The starting design is a 113-residue nanobody against the copper chaperone PCu(A)C from the Bacteroidota/Chlorobiota group, and it sits with all three CDR loops and part of its framework on the target. Every structure and binding outcome here is a prediction, with no measured affinity behind it.

Target: MAPSTPEVAELTATITDDAFVVDGAWARVGMQGGMSAAYFTISNGLDQDDVLLGATSSVAQATEVHETYDAGEGMMGMRERESLPIAANSLTEFRQGGLHVMFLRLTEELSEGDEVQFTLEFENAGDVTVTAPVRMR

Starting nanobody: QVQLQESGGGLVQPGGSLRLSCAASGTIISDDIMGWYRQAPGKERELVASILTPDYTEYAESVEGRFTISRDNVKNTLYLQMNSLKPEDTAMYYCRDADYKSWGQGTQVTVSS

A model of the two together, with the target as the first chain:
Amino acid sequence: MAPSTPEVAELTATITDDAFVVDGAWARVGMQGGMSAAYFTISNGLDQDDVLLGATSSVAQATEVHETYDAGEGMMGMRERESLPIAANSLTEFRQGGLHVMFLRLTEELSEGDEVQFTLEFENAGDVTVTAPVRMR
Amino acid sequence: QVQLQESGGGLVQPGGSLRLSCAASGTIISDDIMGWYRQAPGKERELVASILTPDYTEYAESVEGRFTISRDNVKNTLYLQMNSLKPEDTAMYYCRDADYKSWGQGTQVTVSS
């Protein structure tokens, strides 16, 4: 995995100075009654640490922050994160094979071309509502 | 093109067991949300199980505790272990990758004495 040190470099063009931004969001297609996931990048360009406390959405009975990890032998494990530190002047990437928002027991089918909304709950930045296009991968 | 081929169906007595297989080609299914559907005569297809990882599976209430979905990433194959089968489980069973809308031939499961 990439070390966290390169993500604190002050000269990276992907951090927006003096701003807290969630960008690049998208969600997977998913079956009604099943599950799906969303991915995005959090840019904390502020000089203050924050904490992601959770997520909510009306498209699923449960919405959770999860981390995918390599369990060995081609197996991937997943675990819920009850909270996630978001360091000052950092990028935190939610991507396939890593951190993601999980939608459980979808209330509707999610098809390519749809949009989903979900809300990320941050300790300092507050609630941030994200609209994500639904895509096949 | 993605191709999913179901197999493992058959005739079984109530209380019996079957394991369905879904061999995938044209894609690697290890990171995909996968599911098993079934369709009984005169009924709509219903999702009976879905999987993202071994820790994240969901089941229809009617099969919970009796069916187990799993995936073998080396063989690129999805499975449905069906235990304690009942006559109401009689149906054509289909596997599906959430990214693709087409249906294969399915595999018939018939539970009767």

Residues are numbered sequentially along each chain, not by an antibody scheme. The binder's CDR1 meets target Arg28 and Arg137, and its CDR2 lies on target Met35, His66, Met78 and Met102. CDR3 touches target Val29, Met31 and Met136 and adds polar contacts, while framework Tyr37 and Leu47 also rest on target Met31. All mutations are in the binder, and each mutant is built from and compared with the reference, the best design so far.

Is predicted binding preserved, improved or reduced following Ala98Val/Lys101Gly? Reduced. In the reference, Ala98 rests on target Met31, while Lys101 forms a salt bridge with target Glu109 and a hydrogen bond with Ser111. Glycine can make neither side-chain bond, and valine needs more room than alanine. The mutant cannot be placed reliably on the target, so its own contacts are unknown.

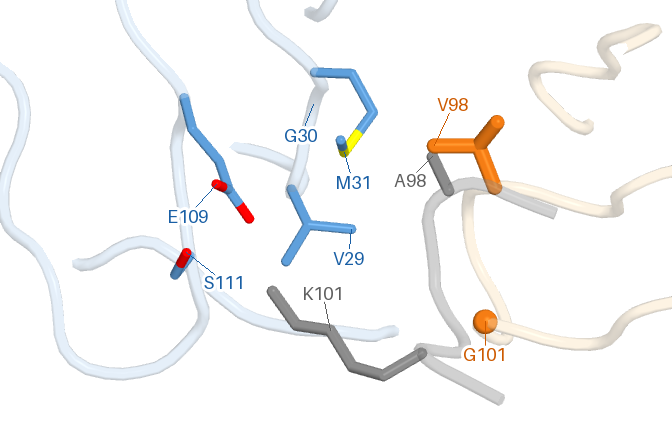
Ala98Val/Lys101Gly near target Met31, Glu109 and Ser111, with old side chains gray, new ones orange and target residues blue. The close-ups each come from a single predicted structure, whose polar contacts are dashed; only those that persist from model to model count as bonds in the text.

How should Tyr56Phe/Ala98Thr rank against the reference in predicted binding? Below it. Tyr56 lies against target Met35, His66 and Met78 and hydrogen-bonds to His66. Phenylalanine keeps the ring without the hydroxyl, and threonine adds a branch beside target Met31. With no dependable model of the complex, either change could be responsible.

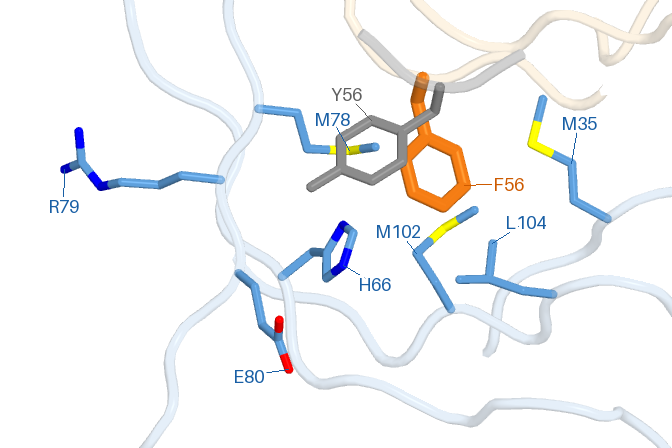
Tyr56Phe with target Met35, His66, Met78, Met102 and Leu104.

Would Ile33Val/Ala98Ile be expected to bind less well than the reference? Yes, less well. Valine shortens the side chain that leans on target Arg28, and isoleucine greatly enlarges the one against target Met31. The pose is again uncertain, but three setbacks now share a larger residue at 98, which suggests that space there is tight.

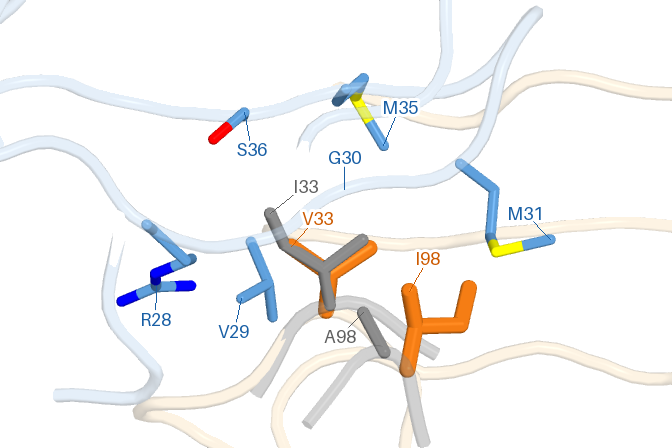
Ile33Val/Ala98Ile with target Arg28, Val29, Gly30 and Met31.

What happens to predicted binding with Asp32Tyr/Tyr56Val? It is reduced. Tyrosine cannot replace the salt bridge from Asp32 to target Arg137, and valine offers much less surface than a ring to target Met35, His66 and Met78. Both losses are plausible causes, though no clear binding arrangement emerges to test them.

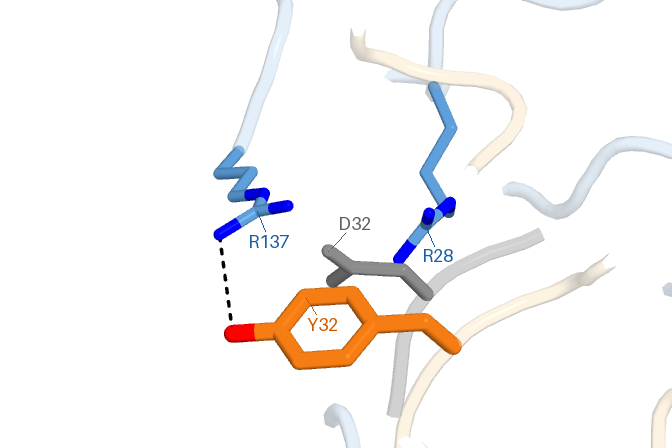
Asp32Tyr beside target Arg28 and Arg137.

Where does Ile51Leu/Ala98Tyr rank in predicted binding? Below the reference, with no trustworthy pose. Ile51 only grazes target Met35, so leucine has little direct contact to disturb. A tyrosine ring in place of the methyl group beside target Met31 is the more drastic change, and crowding is a reasonable guess.

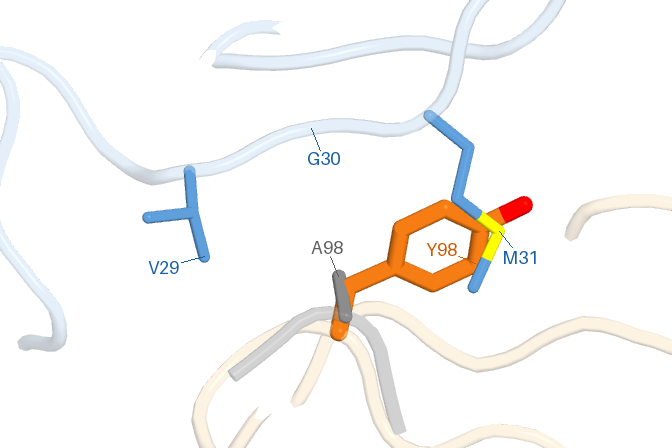
Ala98Tyr, laid onto the earlier design's pose, with target Val29, Gly30 and Met31.

Is Ile51Met/Leu52Ile predicted to bind less well than the reference? Yes, and its placement is unresolved. Leu52 nestles among target Met35, Met78 and Met102. Isoleucine is similarly hydrophobic but branches nearer the backbone, which may fit this patch poorly. Methionine at the largely inward-facing position 51 could also alter the loop.

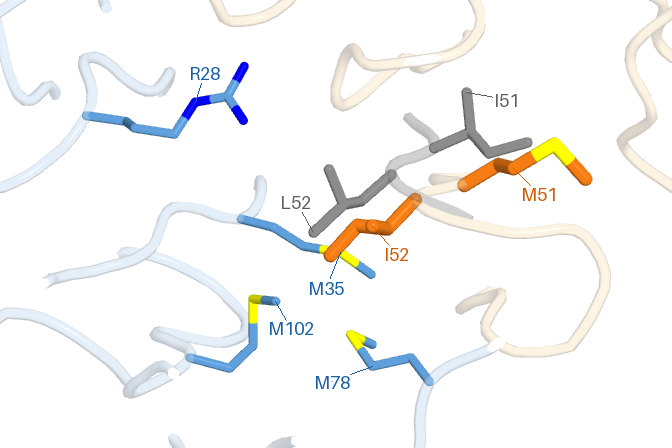
Ile51Met/Leu52Ile with target Met35, Met78 and Met102.

Does Leu52Phe/Tyr56Phe preserve, improve or reduce predicted binding? It improves it greatly, and this mutant becomes the reference. Phe52 keeps leucine's three methionine partners and also reaches target Ala37. Phe56 gives up the hydrogen bond to target His66, but still touches His66, Met35 and Met78 and adds Met102 and Leu104. Elsewhere, binder Leu47 loses contact with target Met31.

Flexible, sulfur-containing methionine side chains mold well around aromatic rings, so fuller coverage of this hydrophobic patch probably explains the gain, although neither mutation is tested alone. Tyr56Phe also appeared in an earlier setback, which casts more suspicion on its partner there, Ala98Thr.

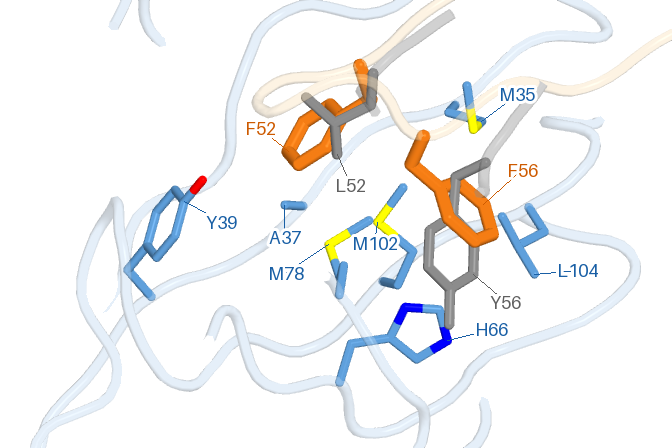
Leu52Phe/Tyr56Phe with target Met35, Ala37, His66, Met78, Met102 and Leu104.

How should Ile33Val/Ala98Val be ranked against this reference in predicted binding? Far below it. The mutations trim the contact with target Arg28 and add bulk beside target Met31, and the complex can no longer be modelled with confidence. Even with both phenylalanines present, a pair that enlarges position 98 fares badly.

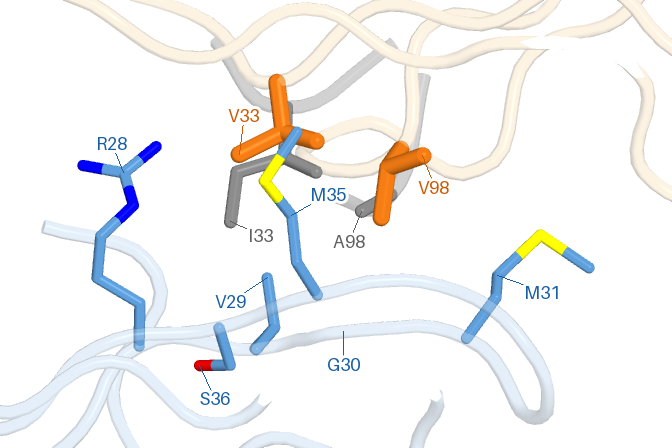
Ile33Val/Ala98Val with target Arg28, Val29, Gly30 and Met31.

Would Ile33Ala/Phe52Tyr be expected to bind less well than the reference? Yes, far less well. Alanine removes most of the side chain touching target Arg28. Tyrosine brings a hydroxyl to the ring among target Met35, Ala37, Met78 and Met102, where it may lack room or a hydrogen-bond partner. No reliable pose is available to separate these effects.

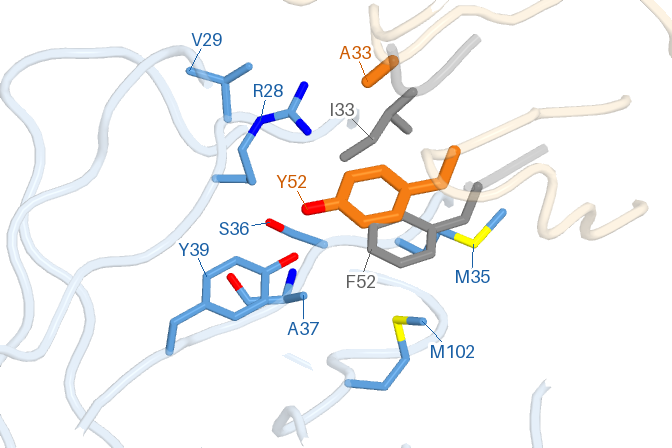
Ile33Ala/Phe52Tyr with target Arg28, Met35, Ala37 and Met102.

How does predicted binding respond to Glu58Trp/Asp99Met? It is sharply reduced. In the reference, Glu58 touches target Met35 and Leu104 and pairs with Arg105, while Asp99 lies against target Val29 and Met136. The mutant, whose position on the target is uncertain, loses two negative charges facing an arginine-bearing surface. Extra hydrophobic bulk apparently does not compensate.

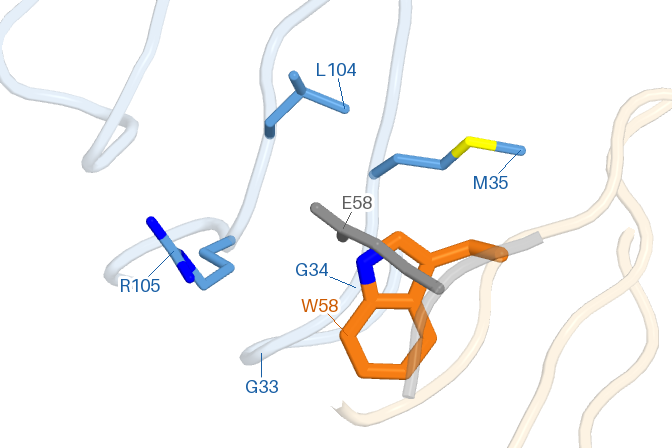
Glu58Trp with target Met35, Leu104 and Arg105.

Where should Glu58Asp/Asp99Glu be placed in predicted binding? Above the reference, which it replaces, carrying both phenylalanines forward. The shorter Asp58 lets go of target Leu104 but keeps Met35 and the Arg105 salt bridge. The longer Glu99 retains target Val29 and Met136, adds salt bridges to Arg28 and Arg137, and hydrogen-bonds to the Arg137 backbone.

Binder Phe52 also gains target Ser36, and the backbone of binder Tyr59 bonds to target Arg105. Better pairing of acids with arginines is a likely explanation, but the credit belongs to the two mutations together.

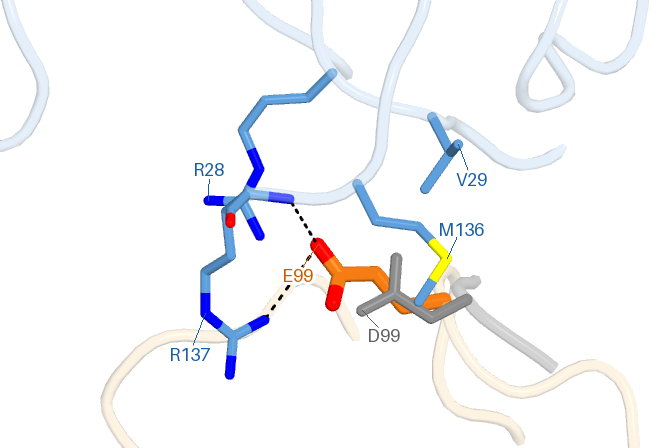
Asp99Glu with target Arg28, Val29, Met136 and Arg137.

Is Ile33Ala/Thr53Asp expected to bind less well than the new reference? Yes, much less well. Ala33 loses isoleucine's contact with target Arg28 and finds no lasting substitute. Thr53 only brushes target Arg28 and Met78, and Asp53 does no more with Arg28 and Gln96. Binder Phe52 trades target Met78 for Arg28, binder Pro54 leaves target Met76, and Glu99 loses its Arg28 salt bridge. The disturbance thus seems to spread across all three loops.

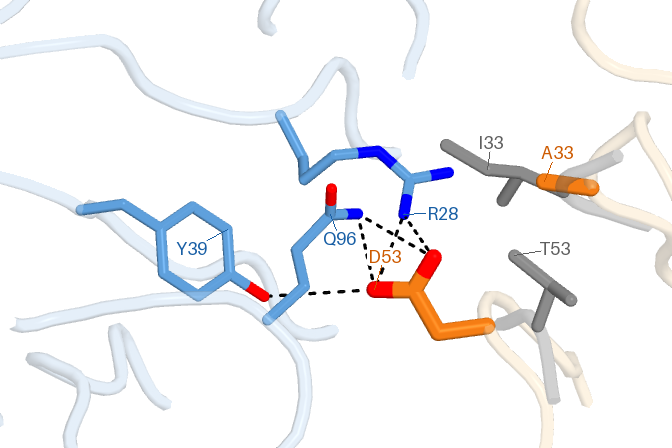
Ile33Ala/Thr53Asp with target Arg28, Tyr39 and Gln96, the old binder laid onto the new pose.

Is predicted binding preserved, improved or reduced following Phe52Tyr/Glu99Leu? Greatly reduced, with no convincing complex. Leucine cannot form the salt bridges of Glu99 to target Arg28 and Arg137, and tyrosine again brings a polar group to the methionine patch. Both Tyr52 mutants fare badly, but each carries another plausible cause.

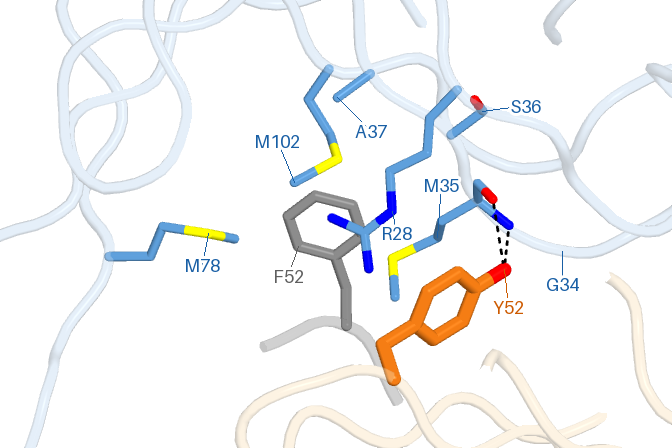
Phe52Tyr with target Met35, Ser36, Ala37, Met78 and Met102.

How should Arg96His/Ala98Gln rank in predicted binding? Far below the reference. His96 still touches target Met31 but lacks arginine's salt bridge to Glu109. Gln98 leaves Met31, lies on target Val29 and Gly30, and hydrogen-bonds to the backbones of Val29 and Met35. Binder Ile33 gains target Met35, but Asp58 loses it, and Phe52 loses target Ser36 and Ala37. The new hydrogen bonds appear not to repay the lost salt bridge and looser CDR2 fit.

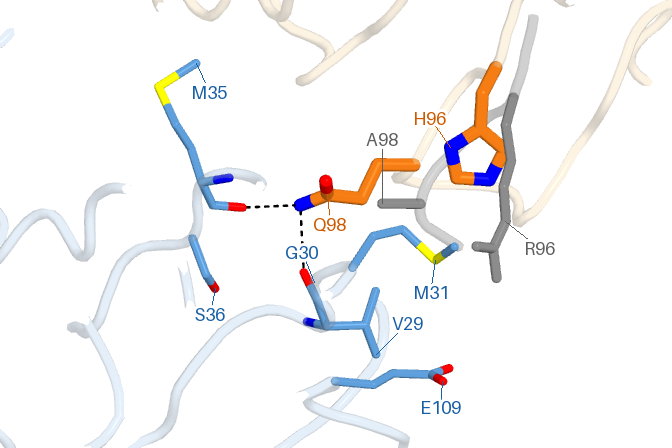
Arg96His/Ala98Gln with target Val29, Gly30, Met31, Met35 and Glu109.

Would Glu99Met/Tyr100Pro be predicted to bind less well than the reference? Yes, by a wide margin. Met99 keeps only target Met136, losing Val29 and both arginines, and Pro100 does not hold tyrosine's contact with Met136. Binder Ala98 slips off target Met31, while Phe52 exchanges target Ser36 for His100. The lost charge probably matters, and proline may also reshape CDR3.

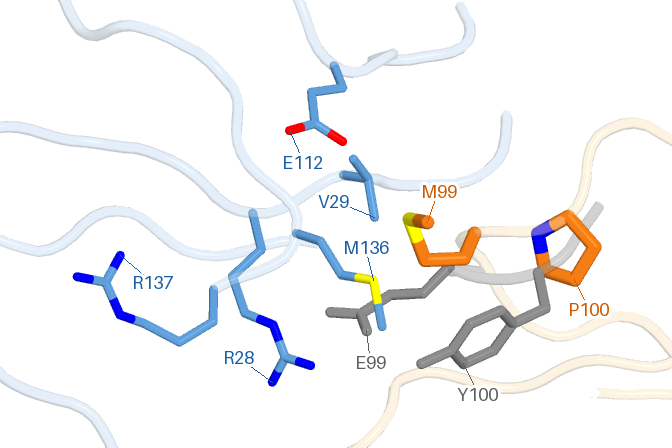
Glu99Met/Tyr100Pro with target Arg28, Val29, Met136 and Arg137.

What does Ile33Val/Glu99Asp do to predicted binding? It roughly preserves it, and the reference stays. Val33 keeps target Arg28 and adds Val29. Asp99 loses Val29 and the Arg137 salt bridge, but retains Met136, the Arg28 salt bridge and the bond to the Arg137 backbone. Binder Leu47 regains target Met31, Phe52 swaps target Met78 for Arg28, and Phe56 loses target Met35 and His66. The contacts alone do not explain why these shifts cost so little. Since valine is tolerated at 33 here, position 98 looks the likelier problem in the earlier Ile33Val pairs.

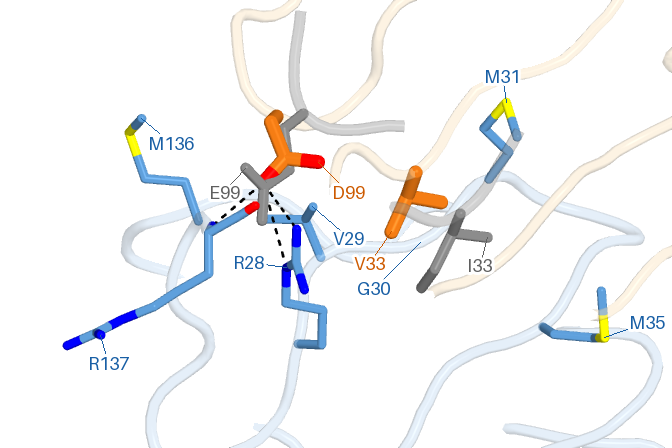
Ile33Val/Glu99Asp with target Arg28, Val29, Met136 and Arg137.

The best design overall carries Leu52Phe/Tyr56Phe/Glu58Asp/Asp99Glu. It is predicted to bind far better than the start, with a confidently modelled interface.

Final nanobody: QVQLQESGGGLVQPGGSLRLSCAASGTIISDDIMGWYRQAPGKERELVASIFTPDFTDYAESVEGRFTISRDNVKNTLYLQMNSLKPEDTAMYYCRDAEYKSWGQGTQVTVSS

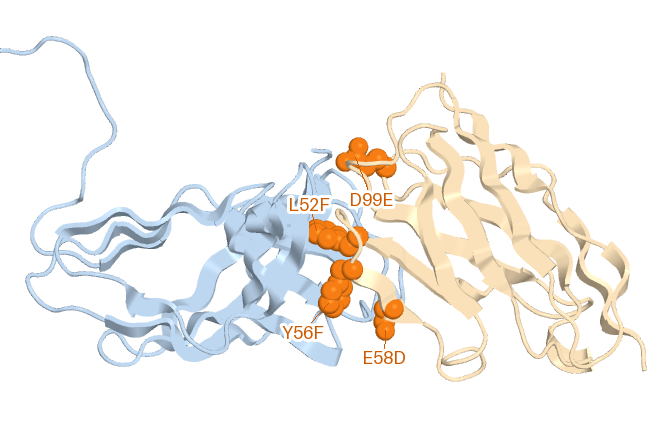
The final complex, with the target pale blue, the binder pale orange and side chains that differ from the start as orange spheres.

The predictions favor a binder that covers this target's methionine patch and pairs with the charges around it. Phenylalanines at binder positions 52 and 56 suit target Met35, Met78 and Met102. Acids at 32, 58 and 99 meet target Arg137, Arg105 and Arg28, with aspartate or glutamate workable at 99, while binder Arg96 and Lys101 pair with target Glu109. Isoleucine or valine at 33 suits target Arg28, and alanine at 98 suits target Met31.

The predictions disfavor enlarging 98, shrinking 33 to alanine, placing tyrosine at 52, and trading interface charges for uncharged side chains. Because every mutant carries two mutations, these preferences are inferred from patterns across pairs.